# Mutating a minibinder against the ferric uptake regulation protein

The ferric uptake regulation protein is a bacterial transcription factor that controls iron homeostasis. The site considered here comprises a helical surface, neighboring loops and part of a strand.

Target sequence: MAERLNEILSELSGRGFRLTRIRRGVVELFITNALPLSALEVISMLGQSITTFNKTTVYRELAFLKEHGVIKEIQFPHERAKRYELATGEHHHHLICLKCRKVEEIELEGDLEEQEKKILRSRGFHVTNHSLEFLGICQTCRWQA

Starting 86-residue minibinder: GGVISGKASSSFLEAMGKFLKNNPELKDYLLPKFSPENQKEIEEYYNAYKKEPMSPDEIDELMMNMLKAGMYKEMDIVMNAFEKIQ

Predicted complex (target, then binder):
């Protein structure tokens, strides 16, 4: 965890970017939180550890971190706000309950590798990335009358 | 002349209209930052909505659109208005 934080911060510093207290704090939040966060959730969580900061700077930091590949943007159905999570080398997919809006992380066995190989063979298209989220009803909501 | 030239998204203009309904004292300051076409659409939403709380999704959408439009001073004003509701 501290190693991952230092790795990300070292990469940013090596590219010539300043490591402000807010930037460090935002990166740390995404490392310590498994679920995607909105800008307002980031602001709220930062306020627990940083007593005074310009909250609109959080929006600029999210745009910066997304632009430089540190976080990725996720659009949940039924929400207008964007959410964000670390852009790891691993593909993470989500189960989103349409009733209670609970989000769970899931890993797909093979992560669509076979489908991507078929696309390359049949179309000559080299897939470099994909985005996939599952919408449905969680176990708890399925059992409520 | 406003800060935004050309047609802004209807969702952005709707969110701004809702915000201004809740904060009418900011209308004279914020509305002129938009083009006349966008101002007209914001006014239509402002007149159509009753004063009611904005959802977190609406707040985030408003702030992100203002960021995309380069409205940094305006973002500070809008965020401060939301904090007063705390």
């Amino acid at each position: 965890m501290a190693e991952r934080l230092n790795e990300i911060l070292s990469e940013l510093s090596g590219r010539g970017f300043r490591l402000t207290r807010i930037r460090r704090g935002v990166v740390e939040l995404f490392i310590t939180n498994a679920l995607p966060l909105s800008a307002l959730e980031v602001i709220s969580m930062l306020g627990q550890s940083i007593t005074t900061f310009n909250k609109t700077t959080v929006y600029r930091e999210l745009a910066f971190l997304k632009e430089h590949g540190v976080i990725k943007e996720i659009q949940f159905p039924h929400e207008r706000a964007k959410r964000y999570e670390l852009a790891t080398g691993e593909h993470h997919h989500h189960l989103i309950c349409l009733k209670c809006r609970k989000v769970e992380e899931i890993e797909l066995e093979g992560d669509l590798e076979e489908q991507e190989k078929k696309i390359l063979r049949s179309r000559g298209f080299h897939v470099t990335n994909h985005s996939l989220e599952f919408l449905g009803i969680c176990q708890t909501c399925r059992w409520q009358a | 002349g406003g800060v935004i030239s050309g047609k802004a998204s209807s969702s952005f203009l709707e969110a701004m209209g809702k915000f201004l309904k809740n904060n009418p004292e900011l209308k004279d300051y914020l509305l002129p930052k938009f083009s006349p076409e966008n101002q007209k659409e914001i006014e239509e939403y402002y007149n159509a909505y009753k004063k009611e709380p904005m959802s977190p999704d609406e707040i985030d959408e408003l702030m992100m659109n203002m960021l995309k439009a380069g409205m940094y001073k305006e973002m500070d004003i809008v965020m401060n208005a939301f904090e007063k509701i705390q």

All structures and binding outcomes here come from computed models of the complex, not from measurements.

The binder's helices 4 and 5 lie across target Tyr59, an aromatic residue accompanied on its helix by polar Thr56 and basic Lys55 and Arg60. Helix 4 also reaches target Leu40 and the target loop carrying Glu79, Arg80 and Ala81. Below, residues belong to the binder unless assigned to the target. Each mutant is compared with the reference, the best design so far.

## S11D + M75S

This mutant ranks far worse than the starting design. Ser11 in helix 1 only grazes target Arg80, whereas Met75 in helix 5 rests against target Thr56 and Tyr59. No reliable bound arrangement emerges for the mutant. Replacing a long nonpolar side chain with small, polar serine is the likelier cause, although the mutations are not separated.

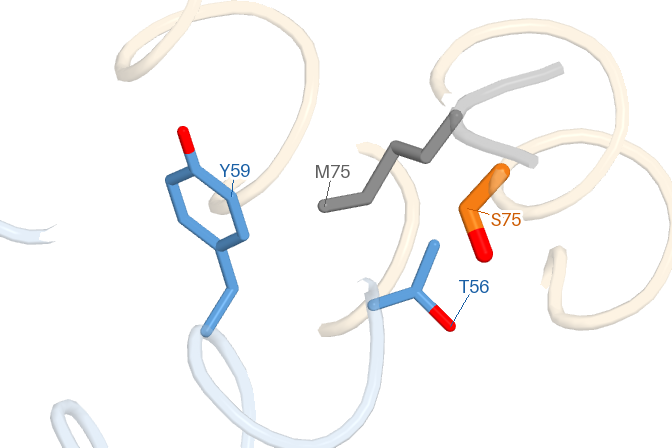
M75S beside target Thr56 and Tyr59, with the old side chain gray, the new one orange and target residues blue. Throughout, dashed lines are the polar contacts of just the one model drawn; some don't hold up in repeat predictions, and the text doesn't count them.

## P56M + E83Q

Predicted affinity is essentially unchanged, so the reference stays. Gln83 replaces a salt bridge to target Lys55 with a hydrogen bond. In helix 4, Met56 meets target Leu40 more fully than proline does, but Ile59 loses that contact. These gains and losses may offset each other.

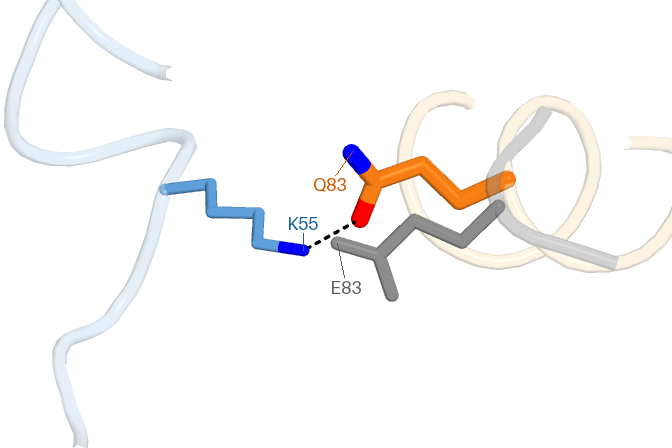
E83Q beside target Lys55.

## M79E

This mutation is predicted to destabilize the complex severely. Met79 in helix 5 lies against target Lys55 and Tyr59. Glutamate could in principle pair with the lysine, yet the mutant cannot be placed with confidence. Burying a charge beside the aromatic ring probably costs too much.

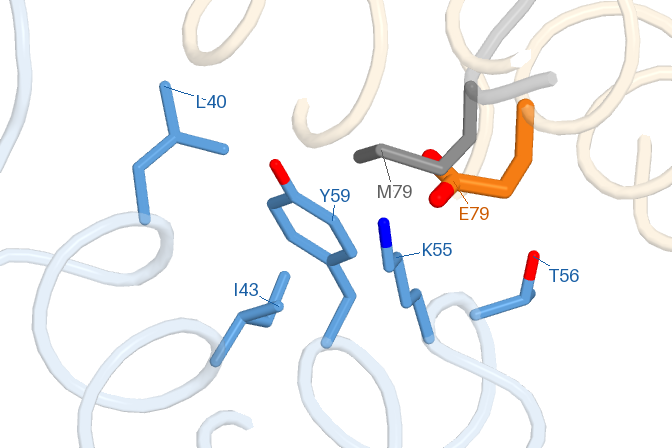
M79E among target Leu40, Lys55, Thr56 and Tyr59.

## F82W

The modelled interaction gets stronger, and this mutant becomes the reference. Phe82 in helix 5 has no consistent target contact, but the larger tryptophan reaches target Leu40, which Ile59 releases. Tyr72 also gains contact with target Arg60. The broad indole ring plausibly helps by covering the nonpolar leucine.

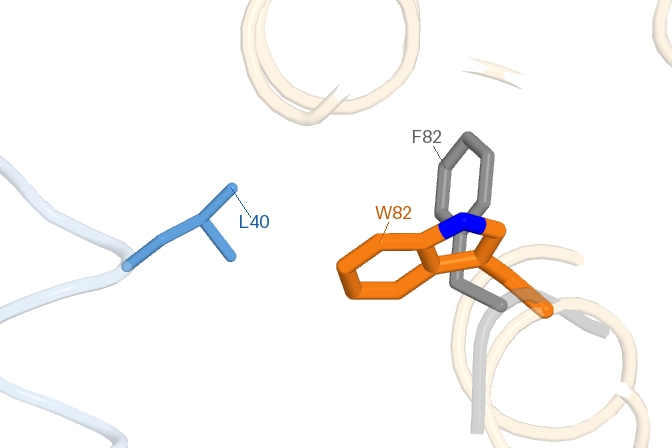
F82W beside target Leu40.

## Y45F + M75A

Predicted affinity falls sharply. Position 45 in helix 3 makes no lasting target contact with either side chain. Ala75 only brushes target Thr56 and loses methionine's contact with target Tyr59. Because alanine is nonpolar, this suggests that position 75 needs reach as well as hydrophobicity.

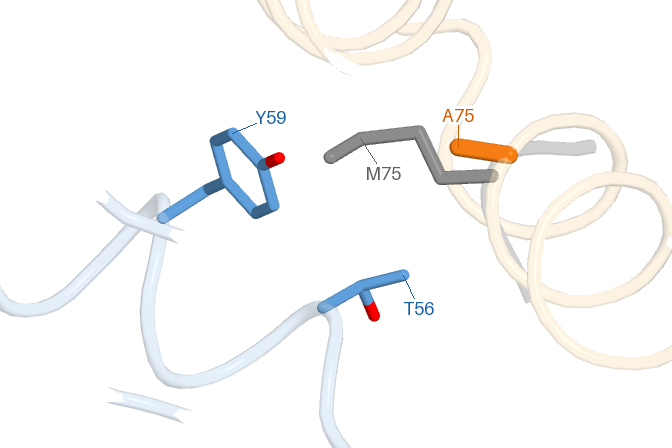
M75A beside target Thr56 and Tyr59.

## L67W + D76L

The pair is predicted to weaken binding greatly. Leu67 in helix 4 sits against target Tyr59 and Arg60, while Asp76 in helix 5 hydrogen-bonds to target Asn54 and Thr56. The mutant yields no dependable complex. Tryptophan may crowd its site, and leucine's side chain cannot form those hydrogen bonds, so either could be responsible.

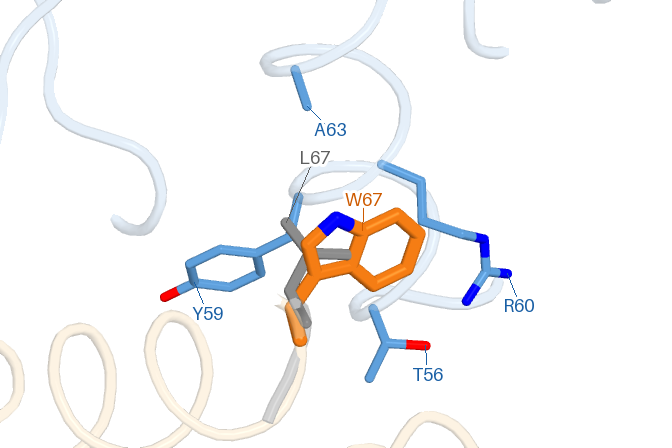
L67W overlaid on the earlier design's pose, near target Tyr59 and Arg60.

## D57Q + L67Q

This mutant ranks worse. In helix 4, Gln57 gives up aspartate's contact with target Arg80 and only skims target Ala81. Gln67 still meets target Tyr59 and Arg60, but its polar amide may suit the ring and arginine's hydrocarbon stem less well than leucine does.

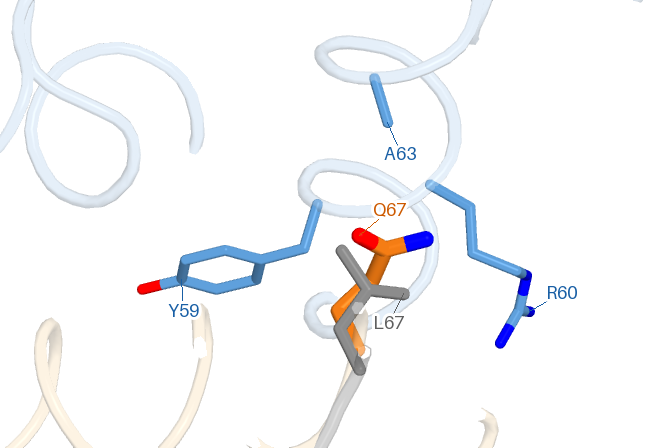
L67Q beside target Tyr59, Arg60 and Ala63.

## M63F + L67D

The modelled interaction gets much weaker. Both helix 4 positions keep contact with target Tyr59, but Phe63 loses target Thr56 and Asp67 loses target Arg60, despite their opposite charges. A rigid ring and a short carboxylate probably fit this surface less closely than methionine and leucine.

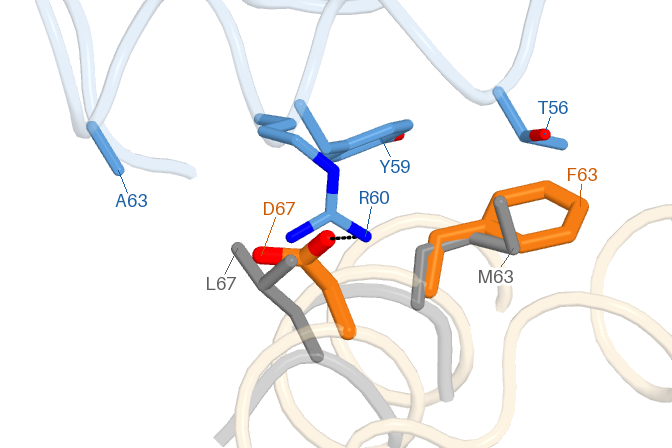
M63F and L67D near target Thr56, Tyr59 and Arg60.

## S11Q + D60Y

These mutations are predicted to destabilize the complex severely. Ser11 is peripheral, but Asp60 in helix 4 hydrogen-bonds to target Tyr59 and touches target Ala81. The mutant's placement is uncertain, leaving its contacts unknown. Tyrosine may be too bulky to take over aspartate's polar role.

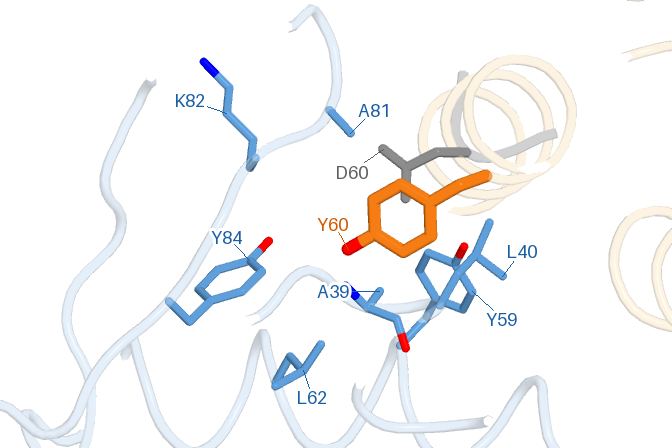
D60Y overlaid on the earlier design's pose, near target Leu40, Tyr59 and Ala81.

## A15L + L67V

Predicted affinity rises, and both mutations join F82W in the reference. Unlike alanine, Leu15 reaches from helix 1 to target Arg80, while the smaller Val67 retains contact with target Tyr59 and Arg60. Elsewhere, Glu58 meets target Arg80, and target Leu40 exchanges its contact with the binder's Trp82 for one with Asp60. Leucine covering the arginine's stem is a plausible benefit, but neither mutation is tested alone.

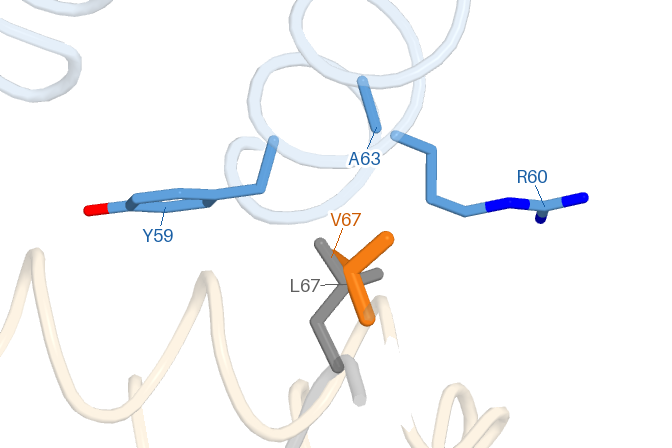
L67V beside target Tyr59, Arg60 and Ala63.

## E61D + V67M

This mutant ranks about level with the reference and is not carried forward. In helix 4, the shorter Asp61 still touches target Arg80 but loses glutamate's salt bridge. Met67 keeps valine's contacts and adds target Ala63. The effects may cancel, or both may be small.

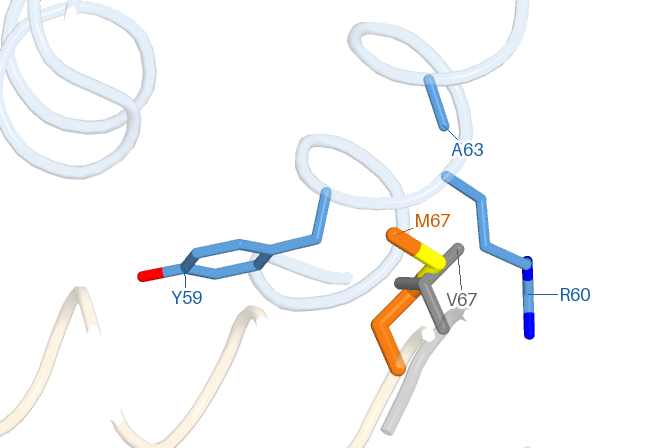
V67M beside target Tyr59, Arg60 and Ala63.

## E61F + Y72R

The pair is predicted to strengthen binding, and both mutations enter the reference. Phe61 trades the salt bridge for contact with both Arg80 and Ala81 of the target, and Asp57 gains a hydrogen bond to that alanine's backbone. Arg72 in helix 5 keeps tyrosine's contact with target Arg60 but brings like charges together. The gain therefore seems likelier to come from the aromatic ring fitting the loop, though this remains an inference.

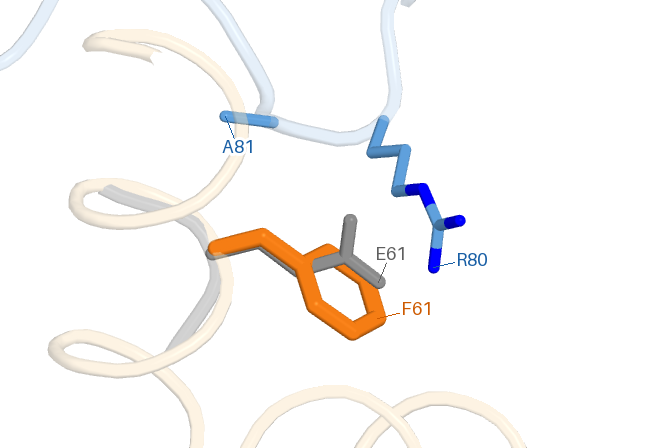
E61F beside target Arg80 and Ala81.

## E14S + M75E

Predicted affinity falls steeply. Ser14 in helix 1 loses glutamate's salt bridge to target Arg80. Glu75 keeps contact with target Thr56 and forms a salt bridge to target Arg60, but leaves target Tyr59. The new ion pair apparently cannot repay these losses.

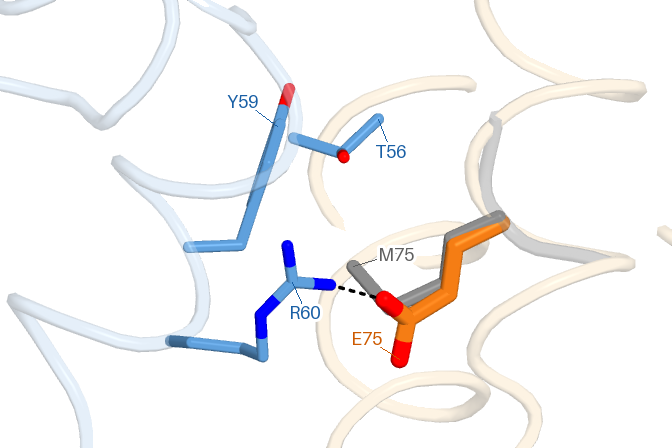
M75E beside target Thr56, Tyr59 and Arg60.

## D60F + R72W

This mutant ranks far worse and has no trustworthy docked structure. In the reference, Asp60 hydrogen-bonds to target Tyr59 and to the backbone of target Ala39 and Leu40. A phenyl ring can make none of these bonds, which may explain the result, although replacing Arg72 with tryptophan beside target Arg60 could contribute.

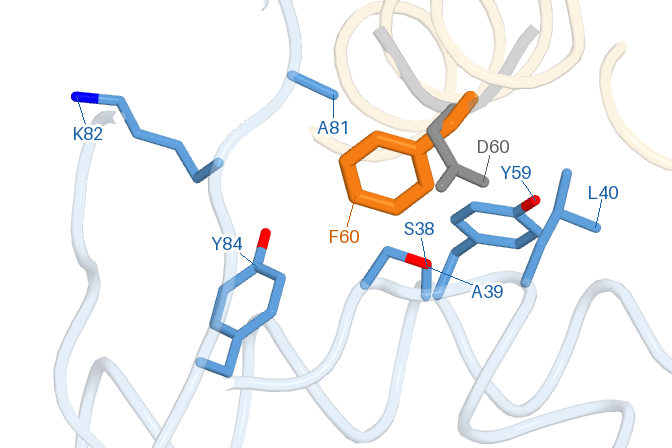
D60F overlaid on the earlier design's pose, near target Ala39, Leu40 and Tyr59.

## D57E

The modelled interaction gets weaker. Asp57 lies against target Glu79 and Arg80 and hydrogen-bonds to the backbone of target Arg80 and Ala81. Glu57 merely rests against that alanine, and Phe61 loses contact with it. Since charge is conserved, the extra methylene probably spoils the hydrogen-bond geometry.

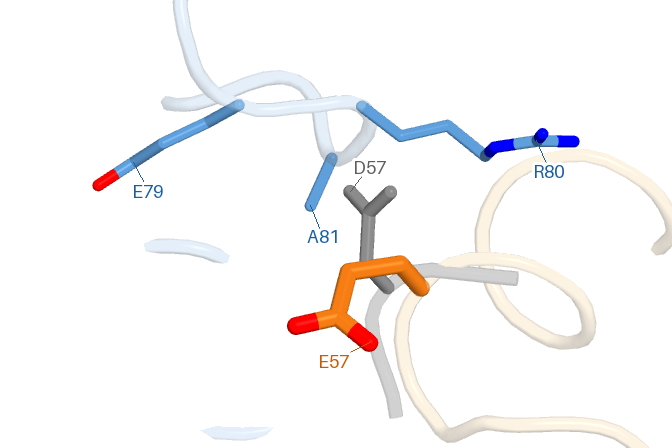
D57E beside target Glu79, Arg80 and Ala81.

## D60Y + V67W

These mutations are predicted to weaken binding greatly, and no convincing complex results. Large rings replace both the hydrogen-bonding Asp60 and the compact Val67 beside target Tyr59. Each ring has accompanied a large predicted loss before, consistent with crowding at either position.

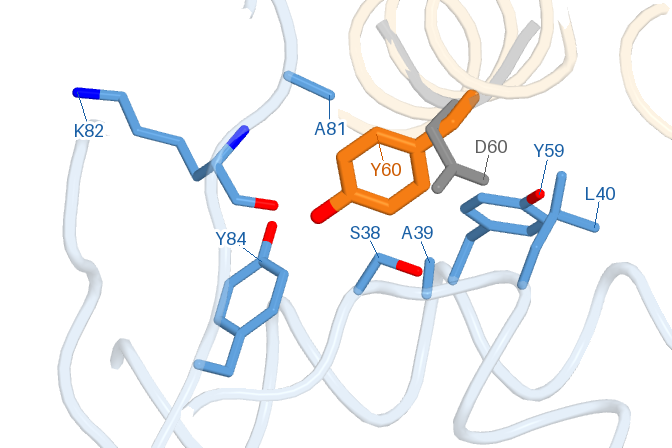
D60Y overlaid on the earlier design's pose, near target Ala39, Leu40 and Tyr59.

## E14Q + W82Y

Predicted affinity holds roughly steady, and the reference is retained. Gln14 replaces the salt bridge to target Arg80 with a hydrogen bond. Tyr82 only grazes target Leu40, which Trp82 again contacts in this reference. Both positions appear to tolerate conservative changes.

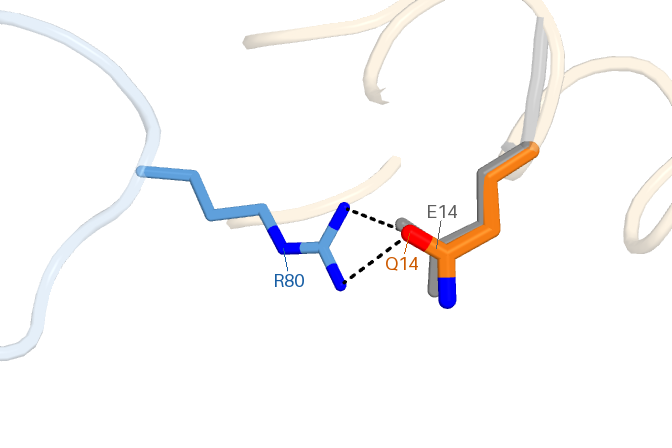
E14Q beside target Arg80.

## The resulting design

The best design is A15L + E61F + L67V + Y72R + F82W. It ranks far better than the start, and its interface is predicted with confidence.

Final sequence: GGVISGKASSSFLELMGKFLKNNPELKDYLLPKFSPENQKEIEEYYNAYKKEPMSPDEIDFLMMNMVKAGMRKEMDIVMNAWEKIQ

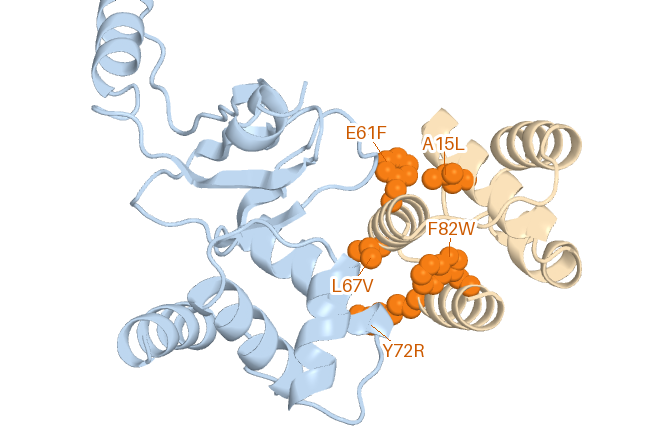
The final complex, with the target pale blue, the binder pale orange and side chains that differ from the start as orange spheres.

## What this target wants from a binder

The predictions favor nonpolar side chains around target Tyr59, supplied by Met63, Met64, Val67, Met75 and Met79. Position 67 accommodates leucine, valine or methionine. The highest-ranked arrangement also surrounds target Arg80 with nonpolar Leu15, aromatic Phe61 and polar Glu14, and places Trp82 against target Leu40.

Short hydrogen-bonding side chains appear to anchor this patch: Asp57 and Asp60 engage the target's backbone, and Asp76 meets target Asn54 and Thr56. The salt bridges from Glu14 and Glu83 seem replaceable by hydrogen bonds.

The models argue against glutamate at 57 or 79. With less certainty, because the mutations come in pairs, they also disfavor small or charged residues at 75, aromatic rings at 60, and polar or very bulky residues at 67.